Side-chain changes in a minibinder for a Bacteroidota protein

We start with a helical minibinder of 63 residues, modelled with its second and third helices lying against a patch of helices and loops on its target, a glycosyltransferase 2-like domain-containing protein from Bacteroidota. All structures and binding effects here are model predictions, so experiments might tell a different story.

The target: MTYIFSEVTLLITHYNRSSSLERLLKSFQTLNCIFKDVVISDDCSSADHQKYLKKIQKELPFRLITTPMNKGLGNNLNKGQDAVLTPFTLYVQEDFVPTEIFPIHFKDALDIMKERSDFDIIRFYAYSPYPYLKDFGKGYSEMIIKPWYTNSNKIYYYSDHPHLRRSDFFKKVGRYTEGIKGDRTEYRMCISFIQNKGKGLFYNEFKTLFTQENSEAEPSSMSRKSWTTSKNPLIFAIRYAYRQVRYNFDLLFAKY

The starting binder: SNFIAKLGLTPEKKKILKKFSQNMIKTLRKMLKKAPGSFKPLRALIRAGIKFYKEVLRQLEAQ

Predicted structure:
């Protein structure tokens, strides 16, 4: 079956992983997913990778946007998003691969976003579930946050993991912070998203729509596990206390 | 000293901090009940957290 997403741009950030990018693009092709546009935002990859991107571009249609020097994840995300001309953006990092069930559930997500203008994001992947979920339907839950919730993982409402968002995203939540490490860029977007009352859905079976290949990611150790089942509950408690101070102070006072 | 007064919080942020602090005390009390009685450093840390949020509430009332 062919899935035509004429209102969606596939946006992929890229740095020195051209074989992983090729695998990702070929996977969408094998799944018969056709997007209106495919934008690859490259962060000044090496000459060998640039040559390889030009080679695969002959067989896999995409627009390549790069920079004359490495500027980091925030710049890479900003310039990629700036090139999107469709109402919706599917953002995917180059080390992810969609599964056979992704297209039908993505169609559901797009239908929801078209019907409900109040949703800003729909997340397809995570290392652990968002801590406050309310059943929505079609395999999705609404992510719920109130400032007085005490699970420190409430901050990770936004994620750089694969997600659907409105392309005018920056009008509501602002741009990514440039010139800092990628994990701090993501953290600041988490804060900005919540401060600007961003709202979203989370796919319940959050490991089934994408797999992460060749992952070097360091996920938070503060997942769904109860502190009582942690191998070191004292370390858990210390991290919990630190995160409560840091995260809630930033939610109240940070201005990026 | 009154640290909370120095933050210059709006009335809305004061309400949020009050609600958050009340909920943190409840959460920490639940953690304390489940903590092994012999694990003194963990229990002491949890009690210090409860004391801290009680102080925040006291300072908010002094506004």
């Amino acid at each position: 079956m062919t899935y035509i997403f004429s209102e969606v741009t596939l946006l992929i950030t890229h740095y020195n992983r051209s074989s992983s990018l090729e695998r990702l693009l070929k996977s969408f092709q094998t799944l018969n997913c056709i997007f209106k546009d495919v934008v690859i935002s490259d962060d000044c990859s090496s000459a060998d990778h640039q040559k390889y991107l030009k080679k695969i571009q002959k067989e896999l249609p995409f627009r390549l946007i790069t920079t004359p020097m490495n500027k980091g994840l925030g710049n890479n995300l900003n310039k990629g998003q700036d090139a999107v001309l469709t109402p919706f953006t599917l953002y995917v990092q180059e080390d992810f691969v969609p599964t056979e069930i992704f297209p039908i559930h993505f169609k559901d997500a797009l239908d929801i976003m078209k019907e409900r203008s109040d949703f800003d994001i729909i997340r397809f992947y995570a290392y652990s579930p968002y801590p406050y979920l309310k059943d929505f339907g079609k395999g999705y839950s609404e992510m719920i946050i109130k400032p007085w919730y005490t699970n420190s993982n409430k901050i990770y409402y936004y994620s750089d993991h694969p997600h659907l968002r409105r392309s005018d995203f920056f009008k509501k939540v602002g741009r990514y912070t440039e010139g800092i490490k990628g994990d701090r860029t993501e953290y600041r977007m988490c804060i900005s998203f919540i401060q600007n009352k961003g709202k979203g859905l989370f796919y319940n079976e959050f490991k089934t729509l994408f797999t992460q290949e060749n992952s070097e990611a360091e996920p938070s150790s503060m997942s769904r596990k109860s502190w009582t089942t942690s191998k070191n509950p004292l370390i858990f408690a210390i991290r919990y206390a630190y995160r409560q101070v840091r995260y809630n102070f930033d939610l109240l006072f940070a201005k990026y | 000293s009154n640290f909370i007064a120095k933050l210059g919080l709006t009335p809305e942020k004061k309400k949020i901090l009050k609600k958050f602090s009340q909920n943190m005390i409840k959460t920490l009390r639940k953690m304390l009940k489940k903590a092994p009685g012999s694990f003194k450093p963990l229990r002491a840390l949890i009690r210090a957290g409860i004391k801290f949020y009680k102080e925040v509430l006291r300072q908010l009332e002094a506004q």

At one end of the site, binder Leu9 and Lys13 meet target Phe253 and Leu252. The binder's second helix runs past the target loop from Pro147 to Thr150, and at the other end, binder Phe39, Leu42 and Leu45 cover a nonpolar patch around target Pro233 and Leu234. We compare each candidate with the incumbent, the best design so far.

Our first candidate is P41E, and predicted binding is greatly reduced. Binder Pro41, in the third helix, only grazes target Leu234, yet with glutamate the binder has no reliable placement. So faint a contact explains little, though proline may help shape the start of this helix.

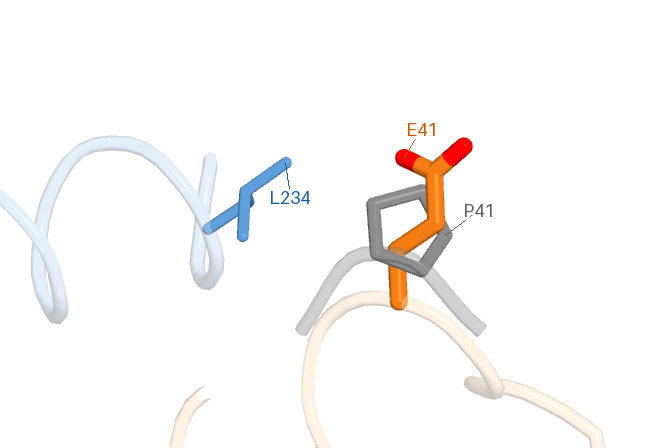
P41E beside target Leu234, with the old side chain gray, the new one orange and the target blue. Only one of the repeated predictions is pictured each time, with dashes for its possible hydrogen bonds; the text counts only contacts that most of the models share.

With M24L, predicted affinity falls sharply. Binder Met24 reaches from the second helix to target Thr150, Tyr240 and Gln244, and the leucine version cannot be positioned with confidence. Leucine is also hydrophobic, but its shorter, branched shape may not span this space as flexible methionine does.

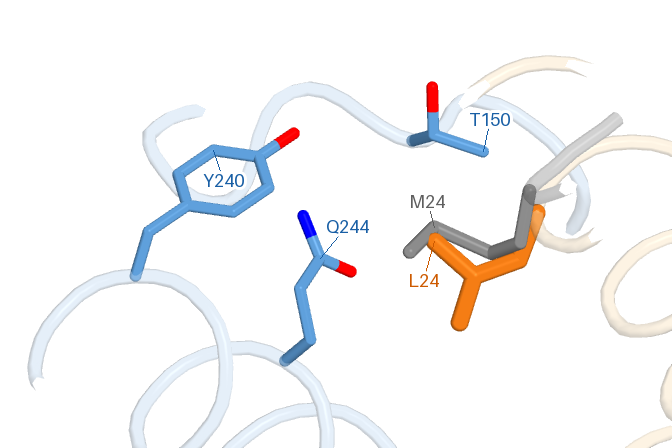
M24L among target Thr150, Tyr240 and Gln244.

T27N, a turn along the same helix, is predicted to be strongly deleterious. Binder Thr27 forms a hydrogen bond with target Thr150, whereas asparagine leaves the arrangement of the complex uncertain. An amide can form hydrogen bonds too, but perhaps not in the geometry this site requires.

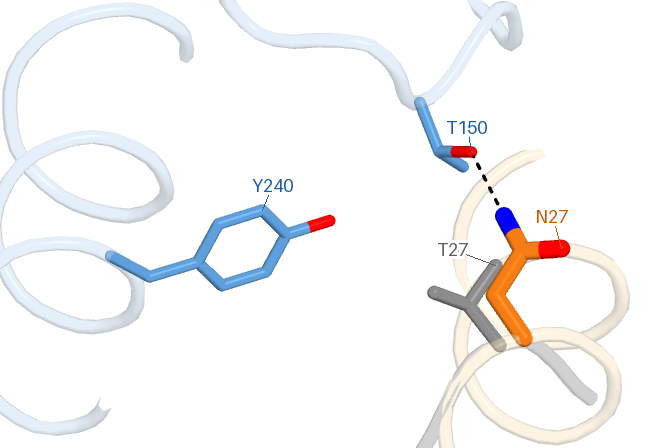
T27N with target Thr150 and Tyr240.

For L9F, the predicted effect is large and negative. Binder Leu9 sits in a loop against target Phe253, and no dependable binding mode emerges with phenylalanine. Aromatic rings often pair well, but there may be too little room here.

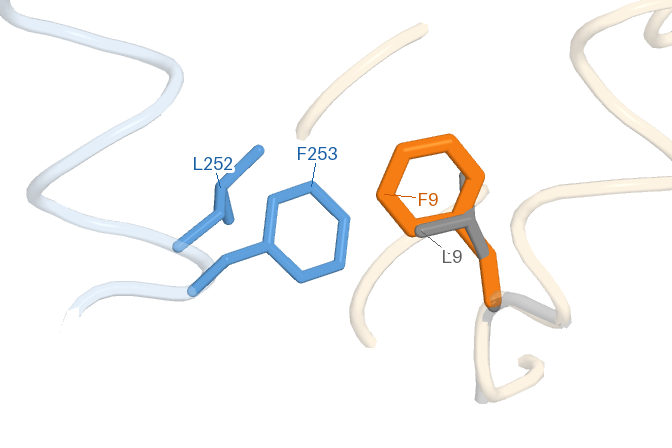
L9F next to target Leu252 and Phe253.

Next is L42Y, in the third helix, and predicted binding is reduced. Binder Leu42 rests on target Pro233 and Leu234; tyrosine keeps the proline but trades Leu234 for Ala237. Binder Met31 and Lys34 also lose touch with target Trp227, suggesting that the ring shifts this end of the interface.

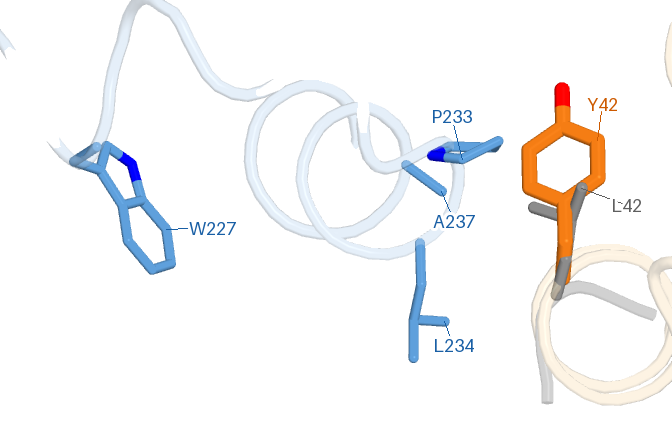
L42Y with target Trp227, Pro233, Leu234 and Ala237.

Predicted affinity falls steeply with K13Q. Binder Lys13, early in the second helix, lies against target Leu252 and donates a hydrogen bond to its backbone. With glutamine, it is unclear where the binder sits. Lysine's positive charge may suit an exposed carbonyl near the end of the target helix.

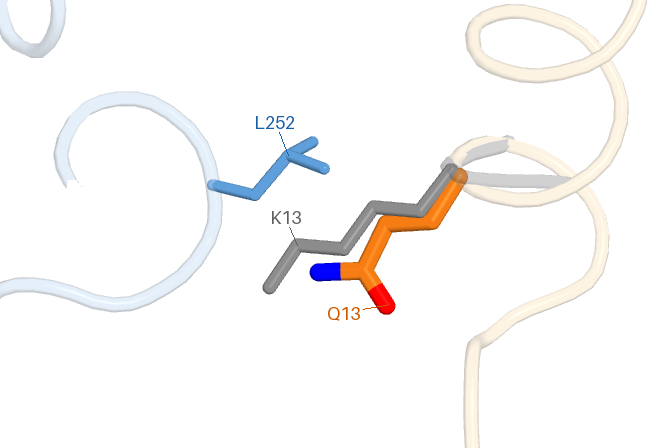
K13Q laid onto the earlier design's pose, beside target Leu252.

L42F has a strongly negative predicted effect. Where binder Leu42 fits against target Pro233 and Leu234, phenylalanine yields no trustworthy model of the complex. Both aromatic replacements fare worse than leucine, which points to bulk or shape as the problem. The starting design remains the incumbent.

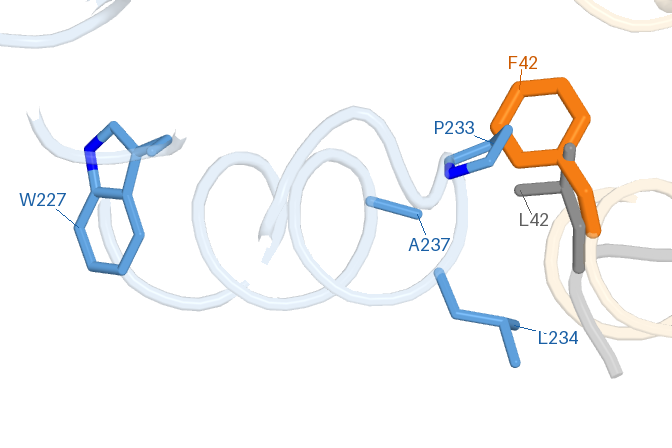
L42F near target Trp227, Pro233, Leu234 and Ala237.

Now take F20L, in the second helix: predicted binding is improved. Binder Phe20 touches target Trp148, Thr150 and Asn248, and leucine retains Trp148 and Asn248. Binder Thr27 now nestles against target Thr150, while binder Met31 and Lys34 leave target Trp227. The smaller side chain may let the helix settle more comfortably against the target loop. We carry F20L forward.

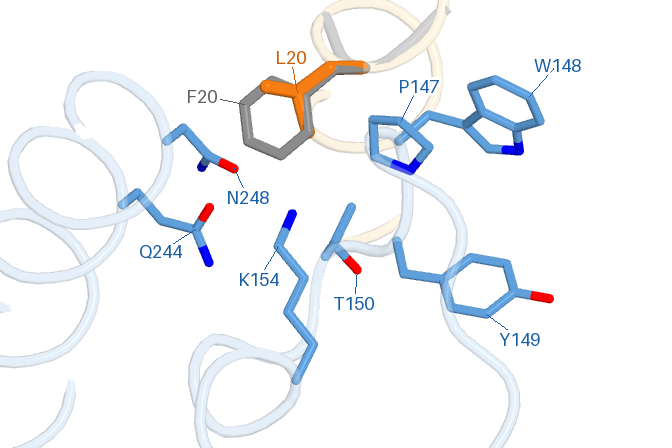
F20L with the target loop from Pro147 to Thr150, along with Lys154, Gln244 and Asn248.

K19L is predicted to be roughly neutral. Before and after the change, this second-helix position leans on target Trp148. Lysine's hydrocarbon stem may already supply what leucine offers the ring, and the incumbent keeps Lys19.

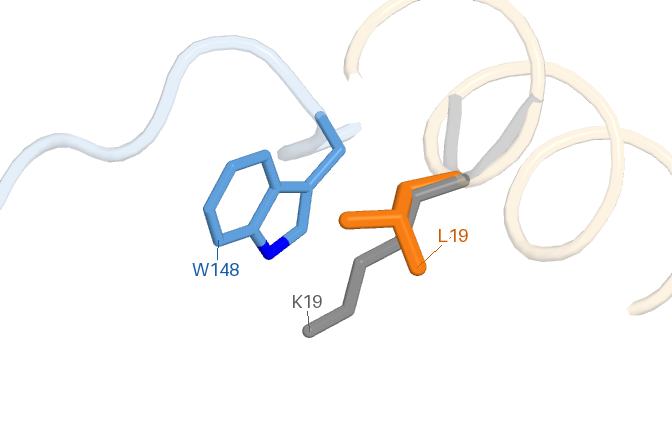
K19L against target Trp148.

With L45Q, predicted binding is severely reduced. In the incumbent, Leu45 of the third helix contacts target Ala237 and Ile238, while the glutamine version finds no convincing placement. A polar amide is probably costly to bury against side chains that offer it no hydrogen bonds.

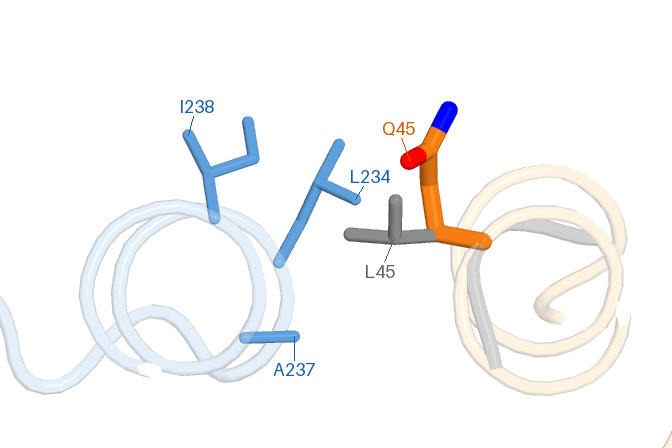
L45Q overlaid on the earlier design's pose, with target Leu234, Ala237 and Ile238.

I16F leaves predicted binding essentially unchanged. Binder Ile16, in the second helix, touches target Pro147, and phenylalanine reaches Leu251 and Leu252 as well. The contacts do not explain why this wider reach brings no gain. The incumbent keeps Ile16.

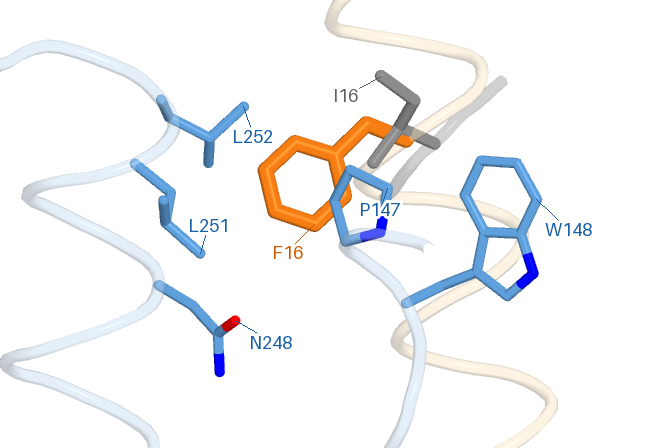
I16F among target Pro147, Trp148, Asn248, Leu251 and Leu252.

Predicted affinity rises with L45F. Binder Phe45 keeps leucine's contacts with target Ala237 and Ile238 and extends to Leu234 and Ala241. Small alanines can leave a shallow hollow on a helix face, which a flat ring plausibly fills better. L45F joins F20L in the incumbent.

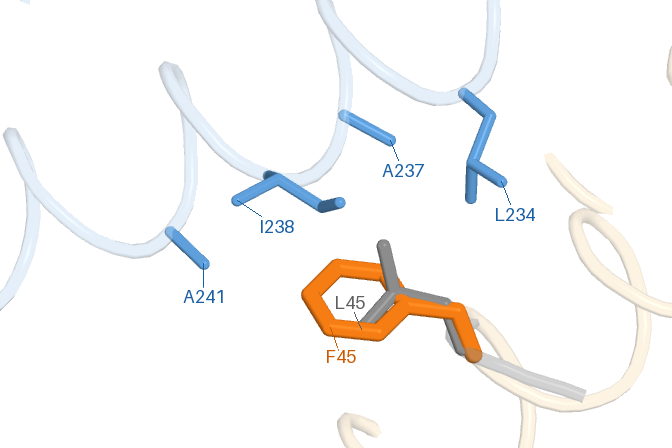
L45F facing target Leu234, Ala237, Ile238 and Ala241.

K13Q comes up again on this new background, and is predicted to be highly deleterious. This time binder Gln13 both touches target Leu252 and forms a hydrogen bond with its backbone, just as lysine does. The contacts therefore don't explain the loss, though a role for charge would fit both K13Q results.

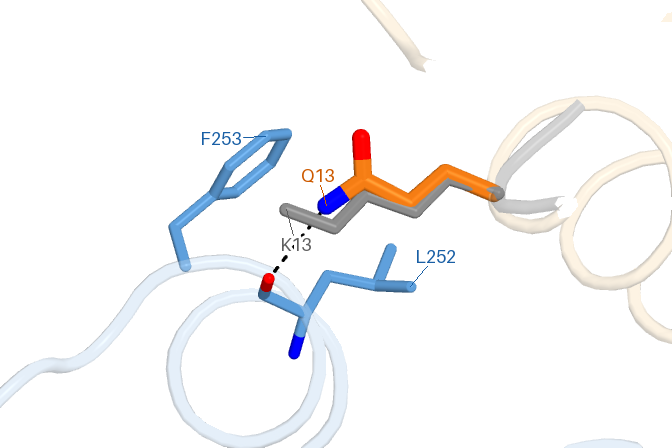
K13Q beside target Leu252 and Phe253.

The predicted effect of L28Y is positive. Binder Leu28, in the second helix, scarcely reaches target Tyr240, whereas tyrosine lies against it. Binder Thr27 also shifts its packing from target Thr150 to Tyr240, while keeping its hydrogen bond to Thr150. The larger ring seems to close a gap, and the incumbent takes on L28Y.

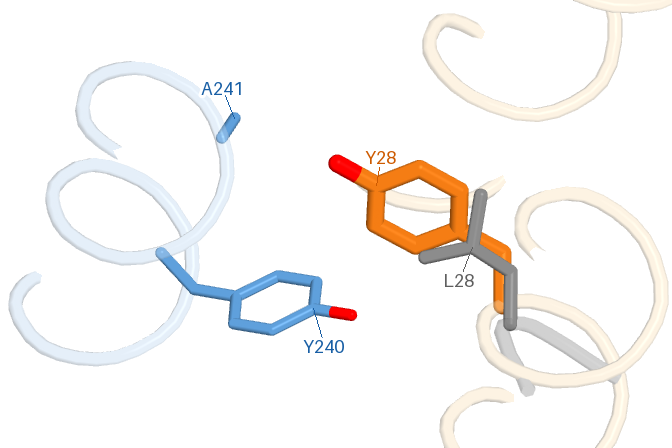
L28Y with target Tyr240 and Ala241.

With F45Y, predicted affinity falls. Either ring on the binder meets target Leu234, Ala237, Ile238 and Ala241, so contacts alone do not separate them. The added hydroxyl probably sits poorly on this nonpolar surface, in keeping with the glutamine result. Binder Phe45 stays.

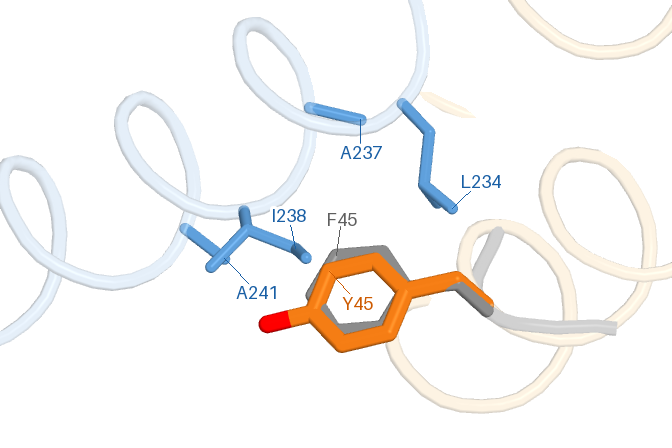
F45Y against target Leu234, Ala237, Ile238 and Ala241.

L42R is predicted to be deleterious. Binder Arg42 preserves leucine's contacts with target Pro233 and Leu234, but brings a long, charged side chain to a hydrophobic spot. Together with the aromatic changes, this suggests a preference for something compact and nonpolar. The incumbent stands.

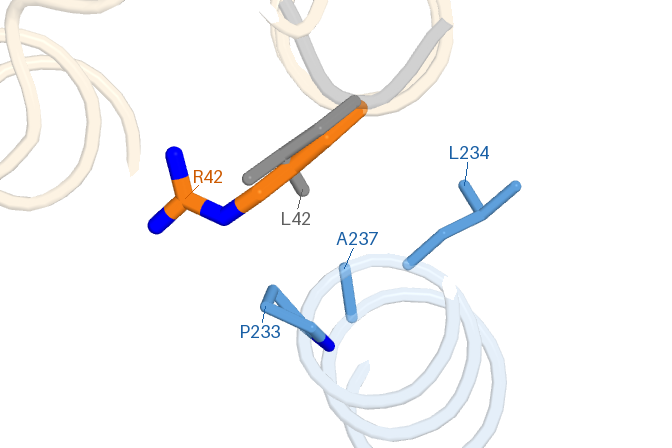
L42R near target Pro233, Leu234 and Ala237.

The best design overall is F20L/L28Y/L45F. Its predicted binding is greatly improved over the start, and its interface is modelled with confidence.

The final binder: SNFIAKLGLTPEKKKILKKLSQNMIKTYRKMLKKAPGSFKPLRAFIRAGIKFYKEVLRQLEAQ

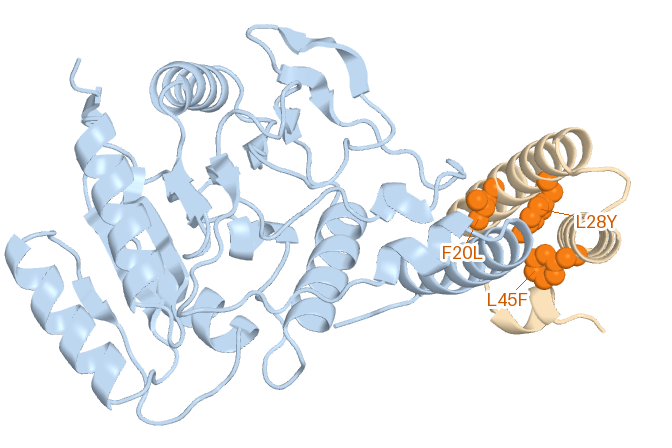
The whole final complex, with the target pale blue, the binder pale orange and the side chains of F20L/L28Y/L45F as orange spheres.

So what does this target want? The predictions favor a largely hydrophobic face with each side chain sized to its place: binder Leu20 against target Trp148 and Asn248, binder Tyr28 against target Tyr240, and binder Phe45 across the nonpolar helix face from target Leu234 to Ala241. They also favor keeping the binder's flexible Met24, its leucines at 9 and 42, and Pro41. For polar contacts, they prefer binder Lys13 at the backbone of target Leu252 and binder Thr27 at target Thr150.

Binder positions 16 and 19 tolerate the hydrophobic replacements tried, without predicted gain. The predictions argue against aromatic rings at binder positions 9 and 42, glutamate at 41, arginine at 42 and polar groups at 45, and against even the mild-looking changes K13Q, M24L and T27N.